User: The target is the copper chaperone PCu(A)C from Ignavibacteria: MKKLILVLFTAGLVFSQTANKTQLSINDPWIRPAAQGANSAFFFQLENKGDKADTLIAVKFAHSEVVELHETFKKENDMMGMRAVKFVAVPAKGTVVFKPRDLHIMLIGLTKDVKIGDSYELKLVFKKAGEIKTKTVVRDMPKMK

The starting design is a 94-residue minibinder: SEKEKEIKEFEELAEKKGFSEEEKEILIKVFKASLAGKVDEEAFKKLEKLSAKGSPKDKKYRALGNIAEAYFLMGGFPNQDKDLLFEFIEYVKQ

Predicted structure:
């Protein structure tokens, strides 16, 4: 009885911590290939299944000198602009998409070649949920219409 | 003409910001293609290679890298904004 109670207690604590981190899901993560010294970009879909909003405040990657959150936006006359942002809001029960020609994570100054078929770990840092690891693949940019 | 004036203005800005002759030549090729509503894929790939020669902590190399990556992120610049190219190299501080 005491042994069974201890196991349930331990399992319950682990479940609680894991459940908090799994309310944010990083889906379809990928990086475009690029040579050492060049820039690349990281894309994914960010789903918040929780009842409270959160904020993506940073991304960590071991193989670039700088990592920035960026957006592309439409200007006058169908021109496109691109700028750094300090954070990205993730609404409760919402999805935020990081894709080409939109929100993206800029991987600035790669410290090694990033090749198709490689796999990398990245860490997304949230204001409330903290740090969440994801594994990503390197694949080509989708074709433009 | 207005296009010739804009090209000269962009070239003068790149000169002021301390880009090398090779860097300026390629930046001007990209700018001219933008004014013509065209994509110079070869010039963007050369910019990527040039950007890799230095650290992104150097604002010049950061600007070259940002311009090259914008090609990949926006599908080449088929709706290129010449002001975006000015903005990237204005980021380079004296």

What is the site like?

Model: It is mostly strands, where the target's hydrophobic Phe43, Met80, Met82, Met106 and Ile108 lie among polar residues such as Arg32, Asn39, Glu65 and Lys75. All structures and outcomes here are computed predictions, plausible but untested by experiment.

User: The first round pairs Ala52Leu in binder helix 3 with Asp81His in a loop. Does this variant lose affinity?

Model: The starting design has no reliable placement on the target, so its contacts are unknown. Predicted affinity does fall. The variant cannot be placed either, leaving the cause unclear.

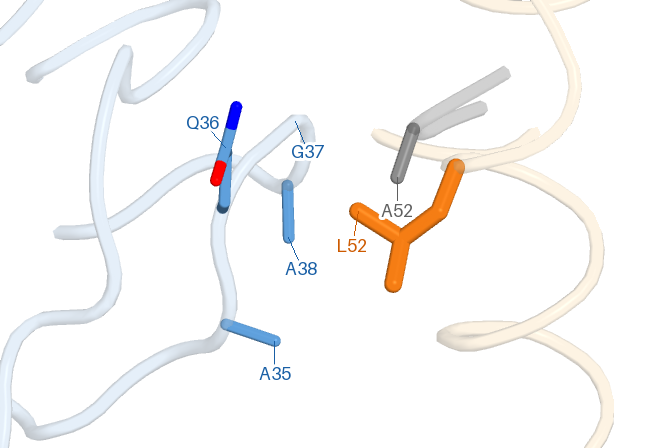
Ala52Leu near target Gln36, Gly37 and Ala38, with the old side chain gray, the new one orange and target residues blue. Dashes in these pictures mark polar contacts in a single prediction; the discussion ignores those that don't recur across predictions.

User: Is complex formation favoured or disfavoured by Pro56Gln in a loop with Arg62Val in helix 4?

Model: Disfavoured, the model suggests, again with no dependable contacts to explain why. The starting design remains the parent, the best so far and the basis for the next round.

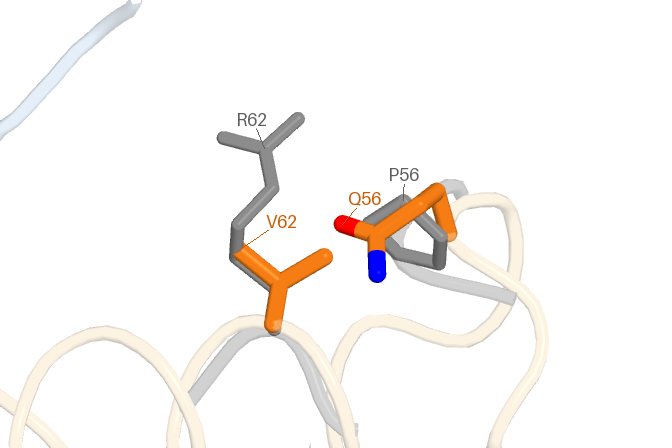
Pro56Gln and Arg62Val, with the old binder laid onto the new pose and no target residue close enough to draw.

User: Does Pro56His, with Leu84Thr in helix 5, make the association less stable?

Model: No, it is predicted to become more stable, and this is the new parent. A defined pose appears: His56 rests against target Ile108 and Gly109, and its backbone hydrogen-bonds to target Glu65. Thr84 hydrogen-bonds to the target's Lys75 and Met80 backbone. These polar residues may anchor two separate patches, though neither can be credited alone.

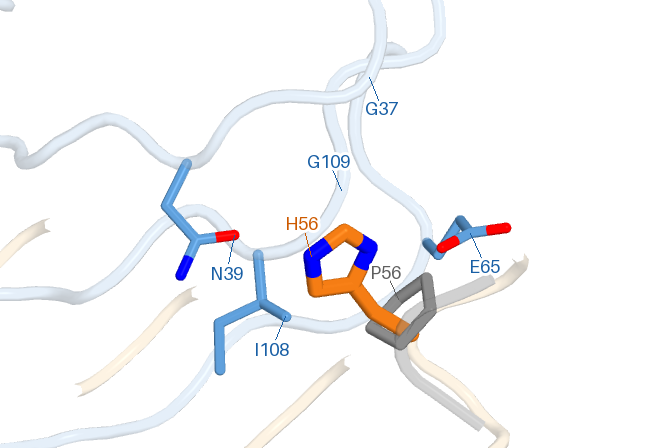
Pro56His near target Asn39, Glu65, Ile108 and Gly109.

User: Loop residue Ser55 hydrogen-bonds to target Glu65, and Phe88 in helix 5 touches target Met82. What happens to binding with Ser55Asp and Phe88Leu?

Model: Predicted binding gets much weaker, and the pose becomes uncertain. Aspartate probably repels that glutamate, while leucine may cover the methionine less well.

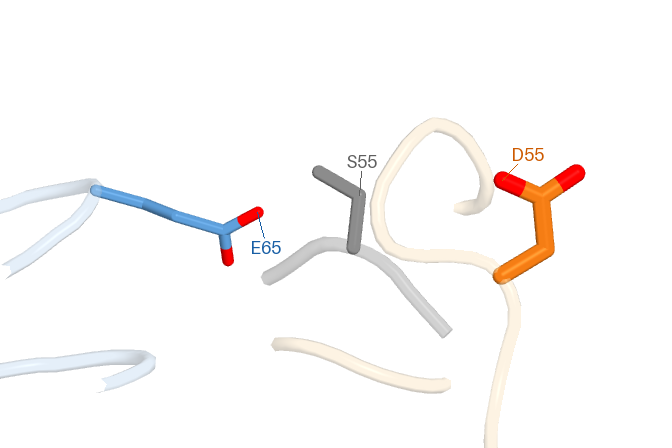
Ser55Asp beside target Glu65, with the variant laid onto the parent's pose.

User: In helix 4, Leu73 contacts target Phe43, Met82, His104 and Met106, and Met74 contacts target Thr72, Met80 and Met82. Both backbones hydrogen-bond to target Arg101. Rate Leu73Trp with Met74Glu for binding.

Model: Most likely harmful, according to the model, which no longer settles on a pose. Tryptophan may crowd the pocket, and glutamate would bring a charge among methionines.

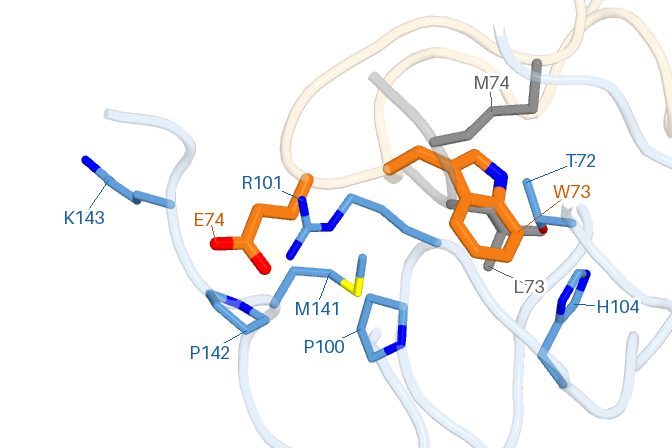
Leu73Trp and Met74Glu near target Thr72, Arg101 and His104.

User: Glu69, also in helix 4, forms a salt bridge with target Arg32 and touches target Asn39, Ser40 and Met106. Is Glu69Ala with Leu73Glu a gain or a loss?

Model: A predicted loss, with no trustworthy placement. Burying a carboxylate in the leucine's largely hydrophobic pocket is a plausible cause, although the salt bridge is removed too.

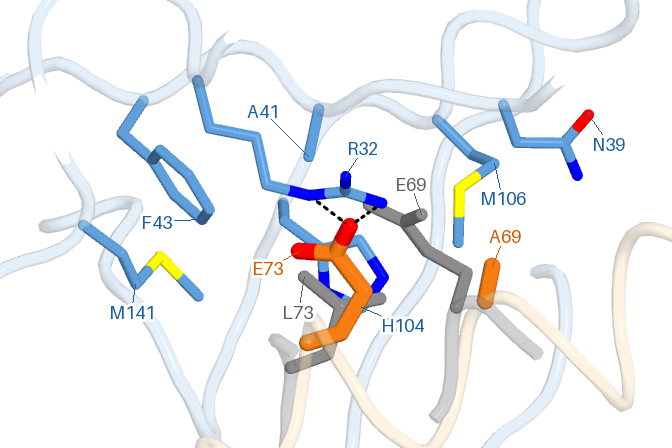
Leu73Glu and Glu69Ala near target Arg32, Phe43 and Met106.

User: Glu48 in helix 3 also forms a salt bridge with target Arg32, and touches target Ala38. His56 lies against target Ile108. Does a variant with Glu48Asp and His56Phe lose affinity?

Model: Yes, computed affinity drops sharply, and no clear pose remains. The shorter acid may not reach its partners, and phenylalanine lacks histidine's hydrogen-bonding nitrogens.

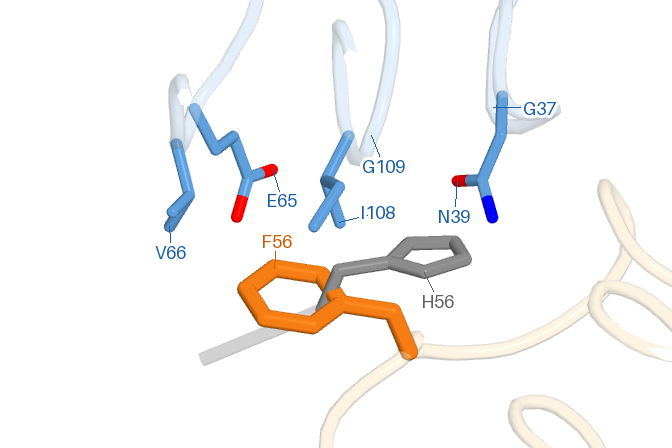
His56Phe near target Asn39, Glu65 and Ile108.

User: Asp81 touches target Met79 and hydrogen-bonds to the target's Met80 backbone. Is complex formation favoured by Asp81Val together with Leu73Tyr in the pocket?

Model: It is strongly disfavoured in the prediction, and docking becomes unreliable. Tyrosine may be too bulky, while valine removes a polar side chain from the loop.

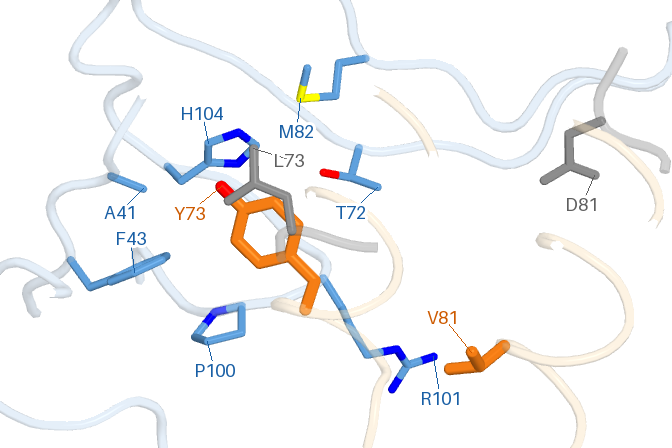
Leu73Tyr and Asp81Val near target Phe43, Met82 and His104.

User: Glu69 pairs with target Arg32, while loop residue Gly75 only grazes target Arg101 and Met144. Do Glu69Ser and Gly75Ala make the association less stable?

Model: No, the modelled association becomes far more stable, and both carry forward. Ser69 gives up the salt bridge, hydrogen-bonds to target Asn39 and still touches target Met106. Ala75 rests against target Met144. Elsewhere, binder Phe72 and Phe77 gain contacts, while binder Asp81 and Thr84 lose hydrogen bonds. A smaller residue at 69 may let the helix seat better, but alanine's added methyl could also matter.

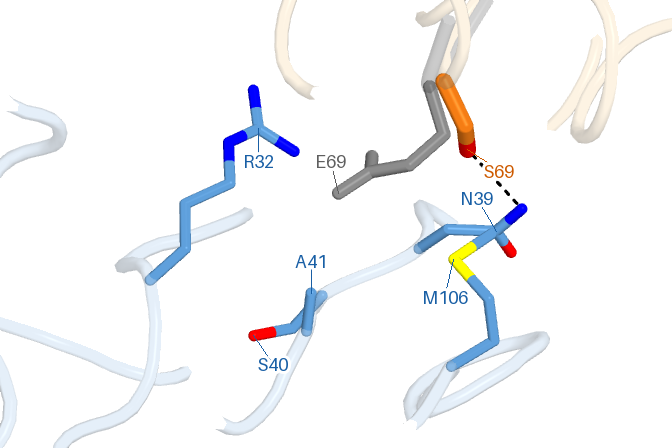
Glu69Ser near target Arg32, Asn39 and Met106.

User: His56 now also hydrogen-bonds to the target's Asn39 and Gly37 backbone, and Leu73 keeps its pocket. What happens with His56Leu and Leu73Tyr?

Model: Binding is expected to get much weaker, and the binder has no settled position. Leucine cannot make histidine's side-chain hydrogen bonds, and tyrosine may again overfill the pocket.

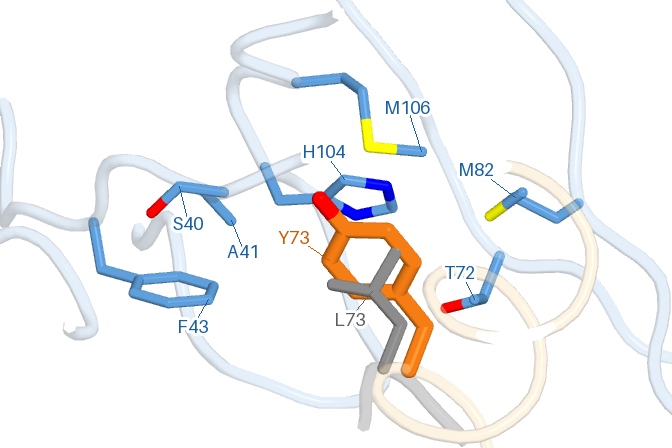
Leu73Tyr near target Phe43, Met82, His104 and Met106.

User: Asn66 in helix 4 just brushes target Asn39 and Met82, and Thr84 now only skims target Met80 through Met82. Rate Asn66Leu with Thr84Asn.

Model: Most likely beneficial, by the prediction, and this becomes the parent. Leu66 nestles against target His70, Met82 and Ile108, while Asn84 holds no lasting contact, and binder Arg62 and Ser69 lose some packing. Covering that hydrophobic patch probably helps, though the substitutions are not tested separately.

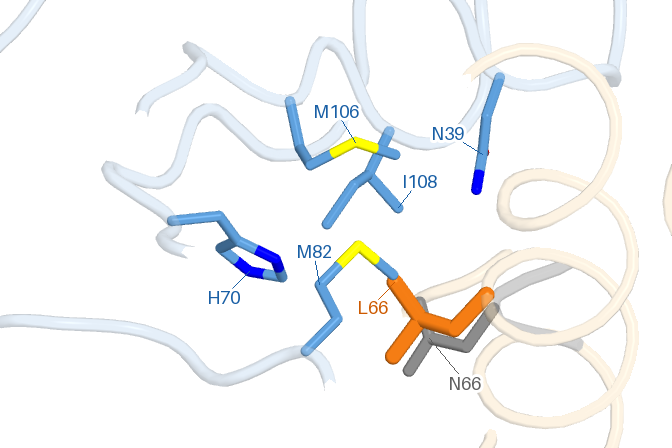
Asn66Leu near target His70, Met82 and Ile108.

User: Leu85 and Glu87 in helix 5 have no persistent target contact. Is Leu85Ile with Glu87His a gain or a loss?

Model: Seemingly a loss in predicted binding. Both new residues touch target Met79 and make backbone hydrogen bonds with target Met80, and His87 reaches target Lys75. Binder Leu66 leaves target Met82, which may offset these additions, but the contacts give no clear explanation.

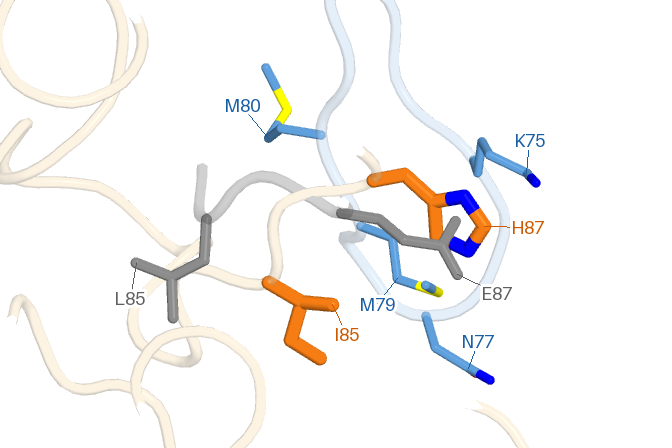
Glu87His and Leu85Ile near target Lys75, Met79 and Met80.

User: Glu48 still pairs with target Arg32, and Leu66 covers target His70, Met82 and Ile108. Do Glu48Tyr and Leu66Phe cost affinity?

Model: Yes, a large loss is predicted. Tyr48 trades the salt bridge for hydrogen bonds to the target's Arg32 and Asn39 backbone. Phe66 keeps target His70 and Met82 but misses Ile108. The lost charge pairing, a poorly fitting ring, or both could be responsible.

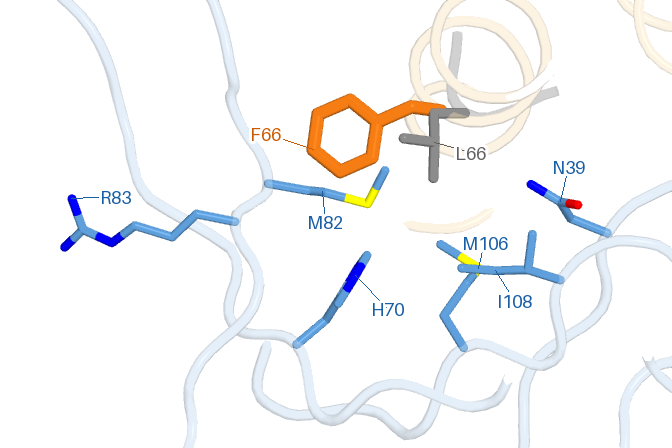
Leu66Phe near target His70, Met82 and Ile108.

User: Neither Ala70 in helix 4 nor loop residue Gln80 steadily touches the target. Is complex formation favoured or disfavoured by Ala70Leu with Gln80Val?

Model: Favoured in the model, so both join the parent. Leu70 reaches target Gly81 and Met82, while Val80 only grazes target Met80. Binder Leu66 gains target Met106, although binder His56 loses its bond to target Asn39. The longer side chain at 70 plausibly extends the helix's hydrophobic face, but its contribution is not isolated.

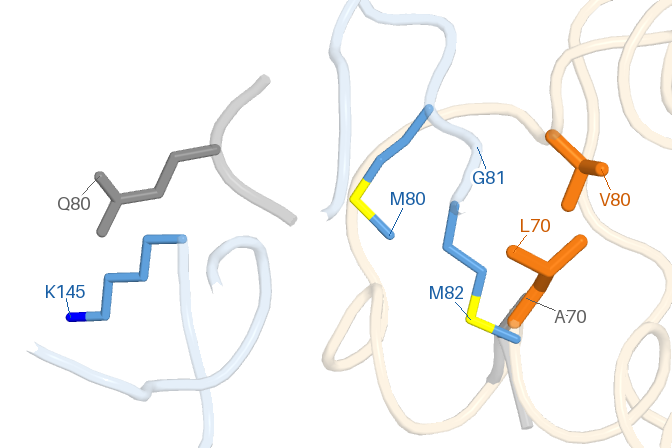
Ala70Leu and Gln80Val near target Met80, Gly81 and Met82.

User: Binder Leu73 contacts target Phe43, Met82 and His104. Asn84 now touches the target's Phe73 and Gly81 and hydrogen-bonds to its Met82 backbone. Do Leu73Phe and Asn84Tyr make the association less stable?

Model: Yes, it is computed to be far less stable. Tyr84 keeps the asparagine's contacts, but the binder's new Phe73 shifts toward target Arg32, Asn39 and Ala41, losing the backbone bond to target Arg101. Binder Leu66 also loses target Met82 and Met106. The ring apparently fits the pocket poorly and disturbs its neighbours.

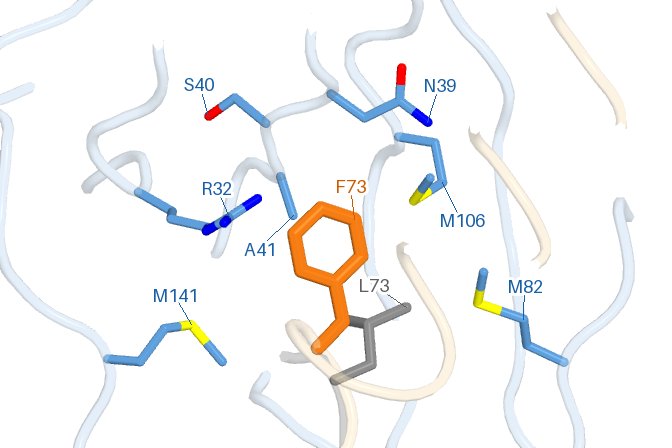
Leu73Phe near target Arg32, Asn39, Ala41 and Met106.

User: Glu48 now touches only target Ala38, and the backbone of Gly65 in helix 4 hydrogen-bonds to target Asn39. What happens with Glu48Asp and Gly65Leu?

Model: Predicted binding gets much weaker, with no reliable pose. Glycine probably permits a close approach that leucine blocks. However, Glu48Asp has now appeared in two large losses and may share the blame.

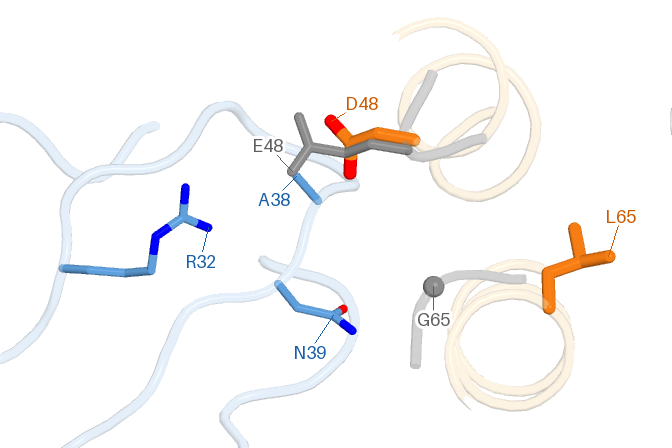
Glu48Asp and Gly65Leu near target Arg32, Ala38 and Asn39, with the variant laid onto the parent's pose.

User: Phe72 in helix 4 lies against target Arg32, Ala41 and Met141, beside binder Leu73 in its pocket. Rate Phe72Leu with Leu73His.

Model: Most likely harmful, the model indicates. Leu72 keeps only target Arg32. His73 hydrogen-bonds to target His104 but loses target Phe43, Met82 and Arg101. The new polar bond seems a poor exchange for the hydrophobic packing.

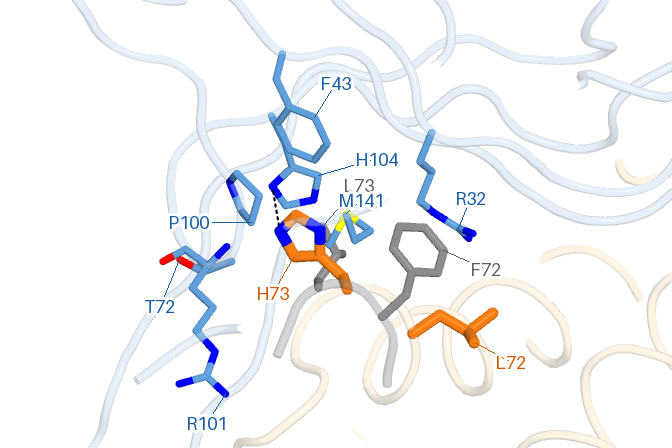
Leu73His and Phe72Leu near target Arg32, Phe43 and His104.

User: Ser55 hydrogen-bonds to target Glu65, and Leu66 covers target Met82, Met106 and Ile108. Is Ser55Tyr with Leu66Ile a gain or a loss?

Model: A large predicted loss. Tyr55 leans on target Glu65 and Gly109 without the hydrogen bond, and binder His56 loses its backbone bond to that glutamate. Ile66 merely brushes target Asn39 and Met82. Tyrosine may displace the loop, while isoleucine, branching nearer the backbone, may lack leucine's fit.

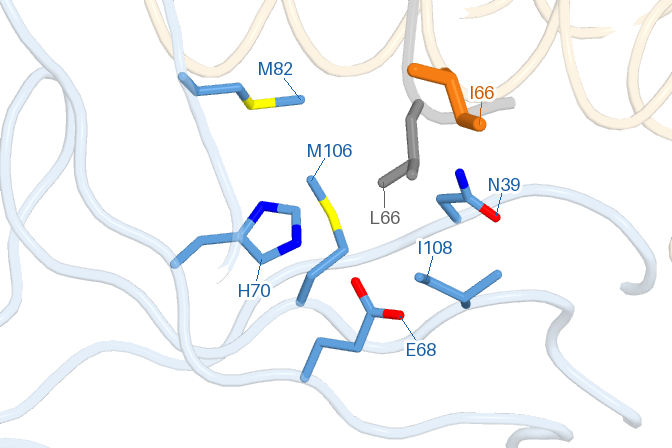
Leu66Ile near target Asn39, Met82, Met106 and Ile108.

User: Which design is best overall?

Model: The parent from round fourteen, carrying Pro56His, Asn66Leu, Glu69Ser, Ala70Leu, Gly75Ala, Gln80Val and Leu84Asn. It has a confidently modelled interface and is predicted to bind far better than the start: SEKEKEIKEFEELAEKKGFSEEEKEILIKVFKASLAGKVDEEAFKKLEKLSAKGSHKDKKYRALGLIASLYFLMAGFPNVDKDNLFEFIEYVKQ

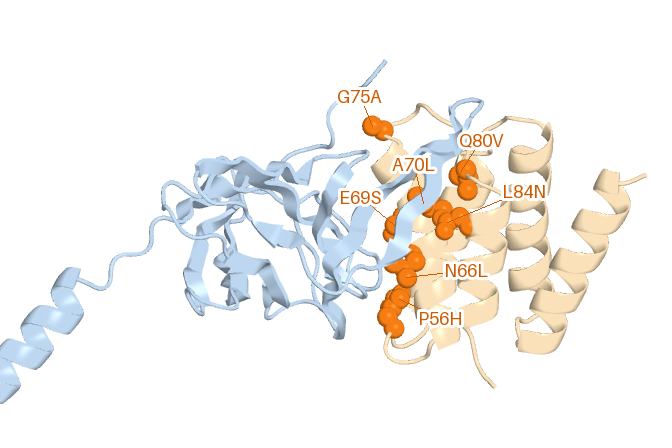
The final complex, with the target pale blue, the binder pale orange and side chains that differ from the start as orange spheres.

User: What does this target want from a binder?

Model: The predictions favour a helix presenting leucines at binder positions 66, 70 and 73 around target Met82, reaching out to target Phe43, His104, Met106 and Ile108. Binder Phe72 extends that surface, while small Gly65 and Ser69 hydrogen-bond to target Asn39 and Ala75 touches target Met144.

Polar residues hold the edges. Binder Ser55 and His56 hydrogen-bond to target Glu65, and binder Arg62 pairs with target Glu68. Binder Asp81 and Asp83 pair with target Lys75, and binder Asn79, Asp81 and Asn84 bond to the target's backbone at Met80 or Met82.

The predictions disfavour variants with aromatic or charged residues at binder position 73, phenylalanine or isoleucine at 66, bulk at 65, an acid at 74, aspartate or tyrosine at 55, and hydrophobic replacements for His56. Because substitutions come in pairs, each single-position preference is an inference. Overall, preserving the leucines' fit and the polar anchors appears to matter more than simply adding contacts.